Mutating a minibinder against a Yersinia pestis sugar-binding protein

The target was the sugar ABC transporter substrate-binding protein of Yersinia pestis.

Target sequence: VRMPATKIGERQGQELWKEMNKRGWQPAETAVMAITSDELDTARRRTGGSMAALQASGFPEKQIYKVPTKSNDIPGAFDAANSMLVQHPEVKNWLIVGMNDNTVLGGVRATEGQGFKAPNVIGIGINGVDAVSELSKGQATGFYGSLLPSPDIHGYKSIQMLHDWVTKDVEPAKFTEVTDVVLITRDNFKAELEKKGLL

Starting binder: QNVDSVDFGGYEISLSPNNRARFINGITKEVVFESPSEIRQEEDGVYIITMRVKETGKSRQRRIDTDDFTYEYLN

A model of the two together, with the target as the first chain:
């Protein structure tokens, strides 16, 4: 049984809710921009999990806006986000939901084009690698952080296990799923990446 | 299927026409591991890696899902 992308998405929504409340944002002045790609099963489960977690925490469903992107990259997400922003000029604070770092980055870039500043935008990505240059900037942006999976399981250890299986018949566990993730932010990304062997 | 690189849990997998896979640290760009492997794309975000040992003729396969951060050893 596979633990689906829903749990990583749920974590994204939980962290968005936590940070908006830390900033003192009022739900009535806040909206969720969910940049979706529902034809892709993983994207649907991630964005769905995030929206579900926000609703379960108390965020009003009527203020969750879905906008499909044509591609799960920065340009596609930028175009989708920009169209949503122009439809909702009344929104003061944006939470950005997307399936990966680049989708969320595209959304953040669109908010910048509409004059939003970092205190009024919270985007949380997934993966961590594409987030490094953004988190390294001299000034904070609306890209608050990224969910970083445990790279030692995904990285070279998993291929070492394949090699040992092929050469020494040491059979690995048949299925592995990474659900233990760390939120990296401007404050901790270097330390966390160093701990995981990526820096 | 030809794929130049794929991001996977903080690493890049670089495909080459010589059936070699390089596992590259996605941040430092350092090659961490290289093997005589075949990589094919099964669907968007999902790849099959087949590693072969020439001396024995043995091969083993791993499916990776770069969007779910999961992997499965197939045989």
């Amino acid at each position: 049984v596979r633990m689906p992308a829903t749990k990583i998405g749920e974590r994204q929504g939980q962290e968005l809710w936590k940070e908006m409340n830390k900033r003192g944002w009022q739900p009535a002045e806040t909206a969720v921009m969910a940049i979706t790609s529902d034809e892709l099963d993983t994207a649907r489960r991630r964005t769905g999990g995030s929206m579900a977690a926000l609703q379960a925490s108390g965020f009003p469903e009527k203020q969750i806006y879905k906008v499909p992107t044509k591609s799960n990259d920065i340009p596609g997400a930028f175009d989708a986000a920009n169209s949503m922003l122009v439809q909702h000029p009344e929104v003061k604070n944006w939470l950005i939901v997307g399936m990966n770092d680049n989708t969320v980055l595209g959304g953040v870039r669109a908010t910048e084009g509409q004059g939003f500043k970092a205190p009024n935008v919270i985007g949380i990505g997934i993966n961590g690698v594409d987030a490094v240059s953004e988190l390294s900037k001299g000034q904070a942006t609306g890209f608050y952080g990224s969910l970083l999976p445990s790279p030692d399981i995904h990285g070279y250890k998993s291929i070492q296990m394949l090699h040992d299986w092929v050469t020494k018949d040491v059979e690995p566990a048949k299925f592995t799923e990474v659900t233990d993730v760390v939120l990296i932010t401007r404050d901790n990304f270097k330390a966390e990446l160093e701990k995981k062997g990526l820096l | 299927q030809n794929v130049d690189s794929v991001d996977f849990g903080g690493y890049e997998i670089s495909l080459s026409p010589n059936n070699r896979a390089r596992f590259i640290n996605g941040i430092t760009k350092e090659v961490v591991f290289e093997s005589p492997s075949e990589i094919r794309q099964e669907e968007d975000g999902v790849y099959i890696i087949t590693m072969r040992v020439k001396e024995t003729g043995k091969s083993r396969q791993r499916r990776i899902d770069t969007d779910d951060f999961t992997y499965e050893y197939l045989n």

All structures and binding outcomes here were predicted by computer, and none was measured.

The first design applied p.Phe33Gln + p.Asp67Tyr to the starting binder, the initial reference. Binder Phe33 had rested on target Ile159, and Asp67 on target Thr42, its backbone hydrogen-bonded to target Arg46. Predicted binding went down, and the reference stayed. No reliable complex emerged, but polar glutamine may have suited the isoleucine poorly.

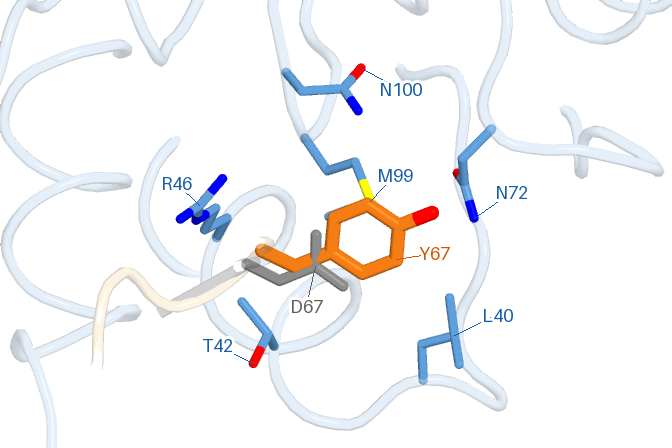
Binder p.Asp67Tyr near target Thr42, Arg46 and Met99, with the old side chain gray, the new one orange and target residues blue. Dashes in these pictures mark polar contacts in a single prediction; the text follows the consensus of the predictions, so the two can differ.

Next came p.Gly9Leu + p.Asp67Trp, in binder loops where Gly9 had grazed target Pro151 and Asp67 had met target Thr42 and Arg46. The pair was predicted to make the binder bind better, and became the reference. Leu9 packed against target Pro149 and His154, while Trp67 kept the backbone bond and covered target Leu40, Thr42 and Met99. Either larger side chain could have helped by burying nonpolar surface.

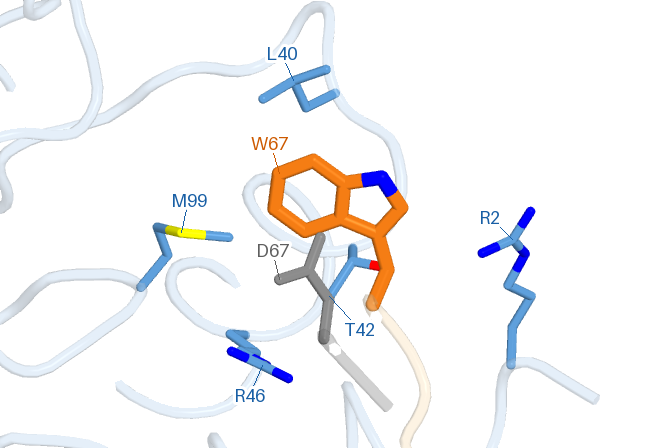
Binder p.Asp67Trp near target Leu40, Thr42, Arg46 and Met99.

In p.Tyr11Lys + p.Asp44Gln + p.Asp68Ala, binder Tyr11 had lain on target Gly155, Tyr156 and Leu198, Asp44 had brushed target Leu40, and Asp68 had formed a salt bridge with target Arg2 and a hydrogen bond with target Thr42. The variant was predicted to bind far less strongly and was dropped. Its placement was uncertain, though losing aromatic packing or the charge pair could explain the decline.

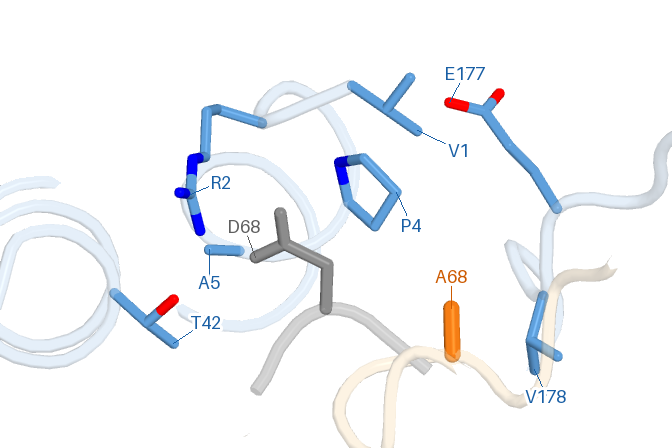
Binder p.Asp68Ala, laid onto the reference pose, near target Arg2 and Thr42.

The design p.Asp7Glu + p.Val53Asp changed binder Asp7, which lacked a steady partner, and Val53, which touched target Val166 and Thr167. Carrying both, the binder was expected to be stronger than the reference, which it replaced. Glu7 hydrogen-bonded to target Asn127, perhaps through its longer reach, while Asp53 retained Thr167. Neither mutation could be credited alone.

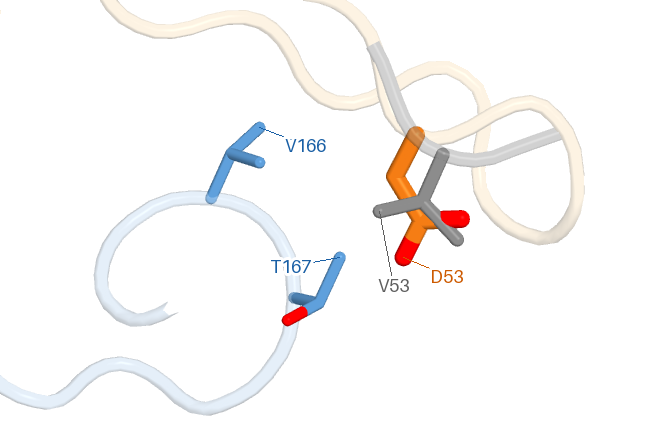
Binder p.Val53Asp beside target Val166 and Thr167.

Before p.Thr70Ser + p.Asn75Thr, binder Thr70 had leaned on target Phe175 and Glu177, and Asn75 had skimmed target Trp165. The complex was predicted to form about as readily, so the reference stood. Both new residues made only glancing contact, suggesting that threonine's methyl group at position 70 contributed little.

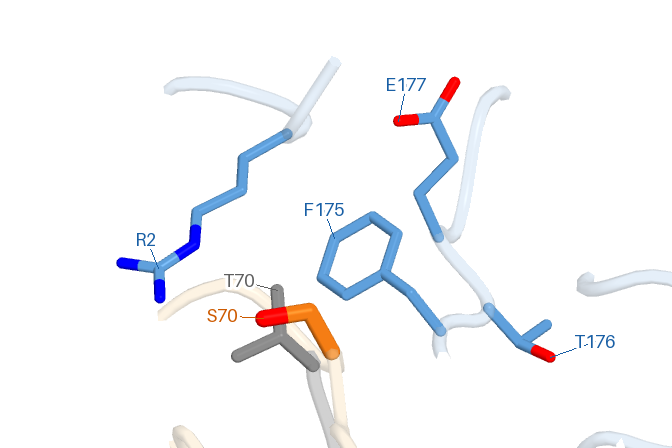
Binder p.Thr70Ser near target Phe175, Thr176 and Glu177.

The design p.Asn25Gln + p.Met51Tyr + p.Arg62Lys altered binder Asn25, hydrogen-bonded to the backbone of target Leu198, Met51, nestled against target Leu162, His163 and Val166, and Arg62, hydrogen-bonded to target Ser158. Predicted binding fell steeply, and the mutations were discarded. No trustworthy arrangement was found. Altered hydrogen-bond geometry or a rigid ring replacing flexible methionine may have been responsible.

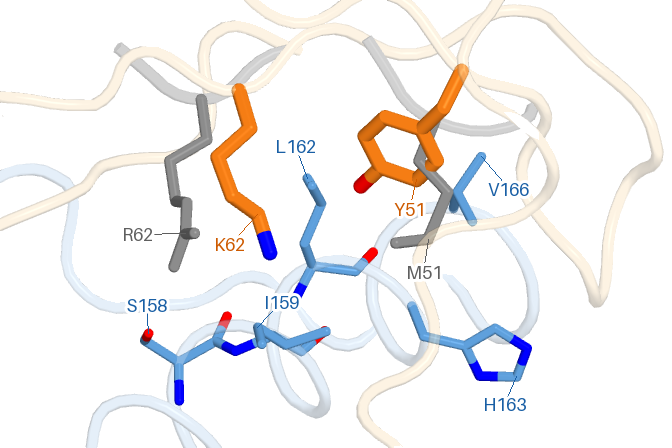
Binder p.Arg62Lys and p.Met51Tyr, laid onto the reference pose, near target Ser158, Leu162, His163 and Val166.

With p.Glu7Asp + p.Phe69Pro, the affected binder residues were Glu7, the partner of target Asn127, and Phe69, which packed among target Ile8, Ile126, Pro149 and Val178 and paired backbones with Val178. This was predicted to make binding much worse, and the reference remained. The model could not settle on a complex. Proline was the likelier cause, since it lacks both the aromatic ring and the backbone NH used in strand pairing, and Asp7 had been tolerated earlier.

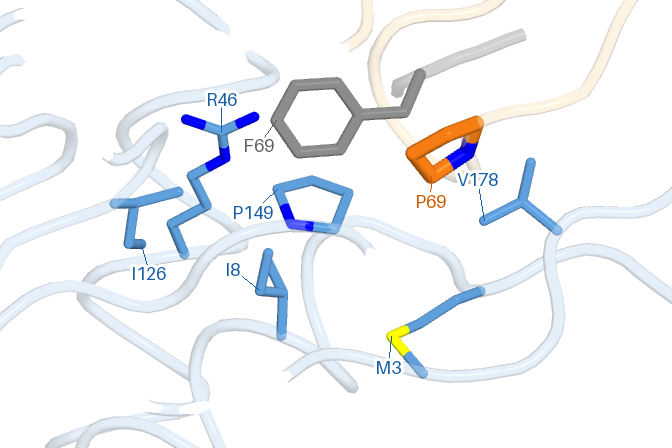
Binder p.Phe69Pro among target Ile8, Ile126, Pro149 and Val178.

The mutations p.Glu7Lys + p.Val32Ala replaced binder Glu7, bonded to target Asn127, and Val32, set against target Tyr156. The variant was expected to bind about as strongly and was not adopted. Ala32 still reached Tyr156, whereas Lys7 found no lasting partner, so the Asn127 bond appeared dispensable.

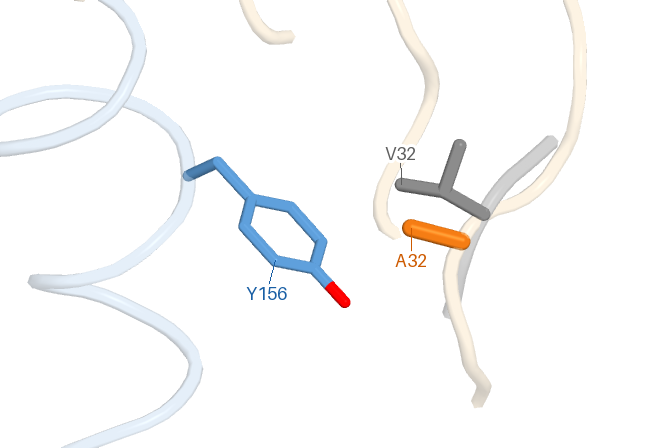
Binder p.Val32Ala beside target Tyr156.

In p.Phe23Ala + p.Tyr71Val, binder Phe23 had covered target Ile159, and Tyr71 had packed on target Ser158 and Thr176, pairing backbones with the latter. So mutated, the binder was modelled as far weaker than the reference, which was retained. Both smaller residues only brushed the target, and the backbone bond at position 71 disappeared. Removing the rings presumably left the interface underfilled.

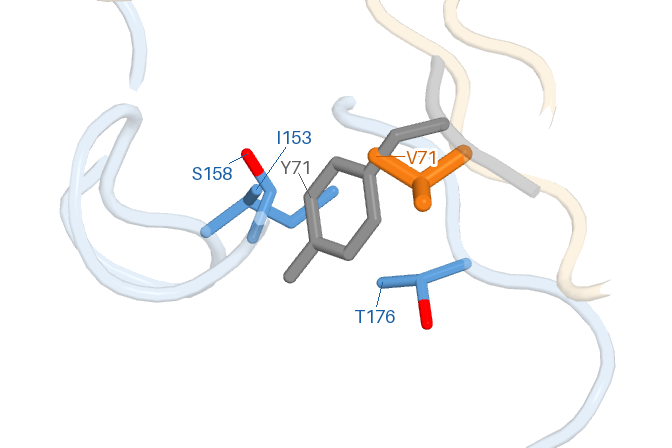
Binder p.Tyr71Val near target Ile153, Ser158 and Thr176.

The design p.Leu9Ile + p.Ile27Pro concerned binder loop residues Leu9, on target Pro149, and Ile27, on target Val129, Val132 and Leu198. The complex was predicted to form much less readily, and the design was set aside. With no dependable structure, the cause stayed open, although proline could have distorted its loop and withdrawn hydrophobic contact.

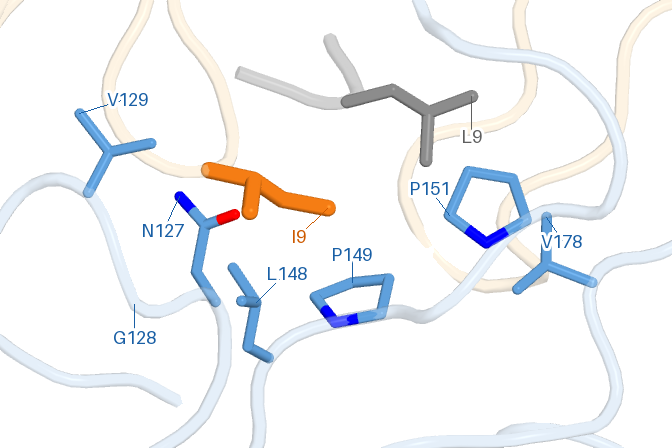
Binder p.Leu9Ile, laid onto the reference pose, near target Pro149 and Pro151.

For p.Asn25Trp + p.Gln61Val, binder Asn25 had bonded to the backbone of target Leu198, and Gln61 had grazed target Leu162 and Trp165. Predicted binding dropped sharply, leaving the reference in place. The binder's position was unresolved, but tryptophan may have been too large to reproduce asparagine's close polar contact.

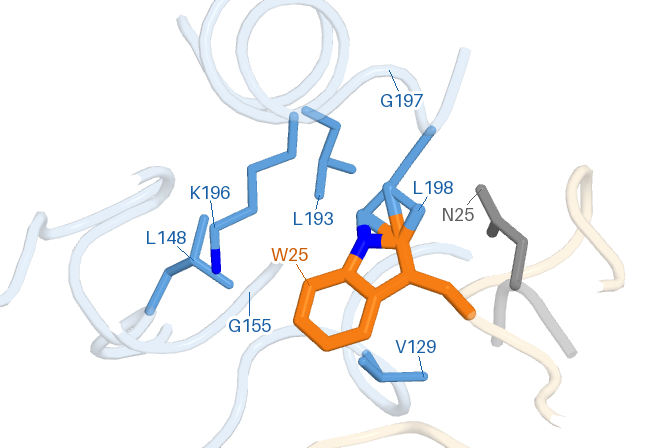
Binder p.Asn25Trp near target Val129, Gly197 and Leu198.

The design p.Glu7Ile + p.Asn25Gln + p.Phe33Tyr changed the binder's partners for target Asn127, Leu198, and Ile159 with His163, respectively. It was predicted to bind far worse and was rejected. No credible complex resulted. Every replacement of Asn25 had accompanied a large loss, hinting that its short amide mattered, though it was never changed alone.

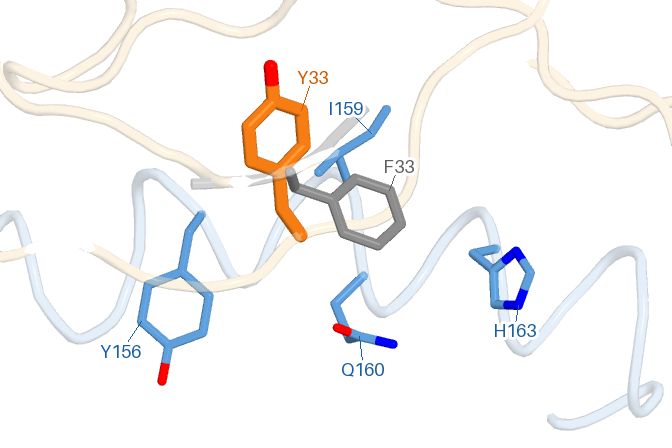
Binder p.Phe33Tyr near target Ile159, Gln160 and His163.

In p.Ile49Leu + p.Arg62Gln + p.Thr70Ser, binder Ile49 had scarcely reached target Leu162, Arg62 had bonded to target Ser158 and packed on Leu162, and Thr70 had touched target Phe175 and Glu177. The variant was predicted to bind more strongly and became the reference. Leu49 now packed on Leu162, and Gln62 kept a hydrogen bond to Ser158 without needing a charge. As Ser70 had appeared in a neutral design, the gain plausibly came from fit around Leu162.

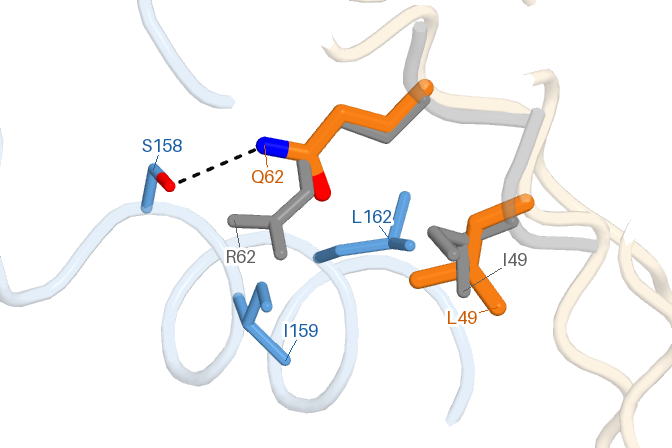
Binder p.Arg62Gln and p.Ile49Leu near target Ser158, Ile159 and Leu162.

Before p.Asp53Ile + p.Trp67Val + p.Asp68Glu, binder Asp53 had contacted target Val166, Trp67 target Thr42 and Met99, and Asp68 target Arg2. Carrying these, the binder was expected to be much weaker, and the reference was kept. Ile53 still met Val166, and Glu68 formed salt bridges with target Arg2 and Arg45. However, Val67 missed Met99 and binder Phe69 lost target Ile126, suggesting that the new charge pairs could not offset lost packing.

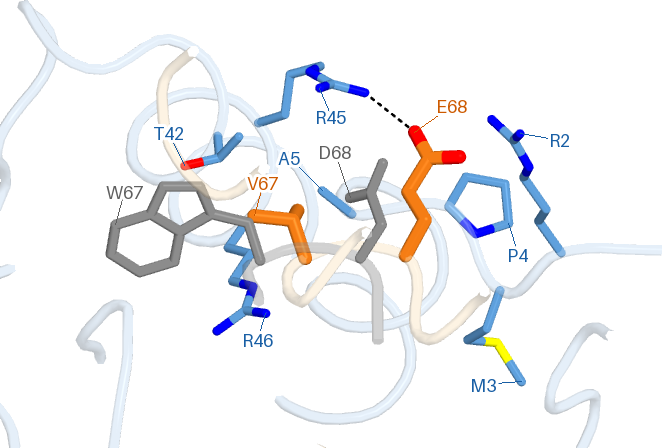
Binder p.Asp68Glu and p.Trp67Val near target Arg2, Ala5, Thr42 and Arg45.

The design p.Gln61Leu + p.Tyr73Phe + p.Asn75Thr involved binder Gln61 and Asn75, both barely at the interface, and Tyr73, which bonded to the backbone of target Ser158 amid target Met161, Leu162, Trp165 and Pro172. The complex was predicted to form more readily, making this the reference. Phe73 lost the Ser158 bond but kept that packing and paired backbones with target Lys174, while Leu61 and Thr75 stayed peripheral. The largely nonpolar pocket may have preferred a ring without a hydroxyl, though that mutation was not isolated.

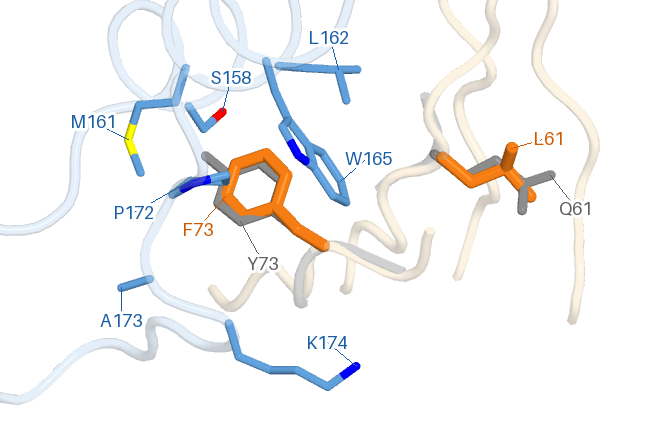
Binder p.Tyr73Phe and p.Gln61Leu near target Met161, Leu162, Trp165 and Pro172.

That design was the best overall, with a confidently modelled interface and far better predicted binding than the start.

Final binder: QNVDSVEFLGYEISLSPNNRARFINGITKEVVFESPSEIRQEEDGVYILTMRDKETGKSRLQRIDTWDFSYEFLT

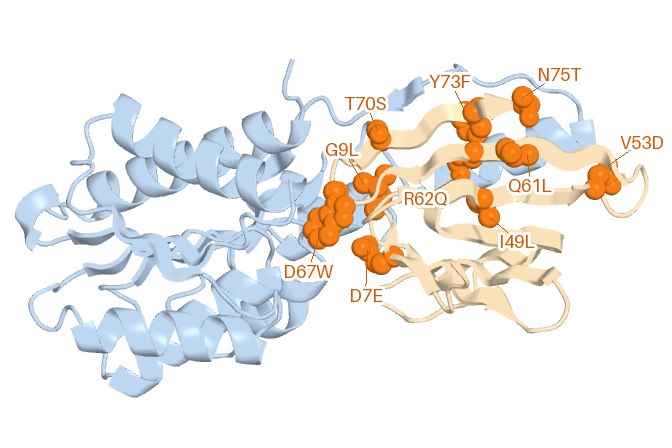
The final complex, with the target pale blue, the binder pale orange and side chains differing from the start as orange spheres.

The predictions favored a binder strand paired with target Lys174, Thr176 and Val178, carrying aromatic rings at binder positions 69, 71 and 73. They favored nonpolar binder residues Phe23, Phe33, Leu49 and Met51 along the target surface from Ile159 to Val166, with binder Gln62 bonding to target Ser158. Binder Tyr11, Asn25 and Ile27 held the region around target Leu198, binder Leu9 covered target Pro149, and binder Trp67 reached target Met99. Binder Lys58 and Arg60 paired with target Asp169 but were never varied, while binder positions 7, 32, 70 and 75 seemed tolerant. Although the mutations always came in groups, the predictions argued against prolines at binder positions 27 and 69, replacing binder Asn25, and trading the interface's aromatic rings for small or polar side chains.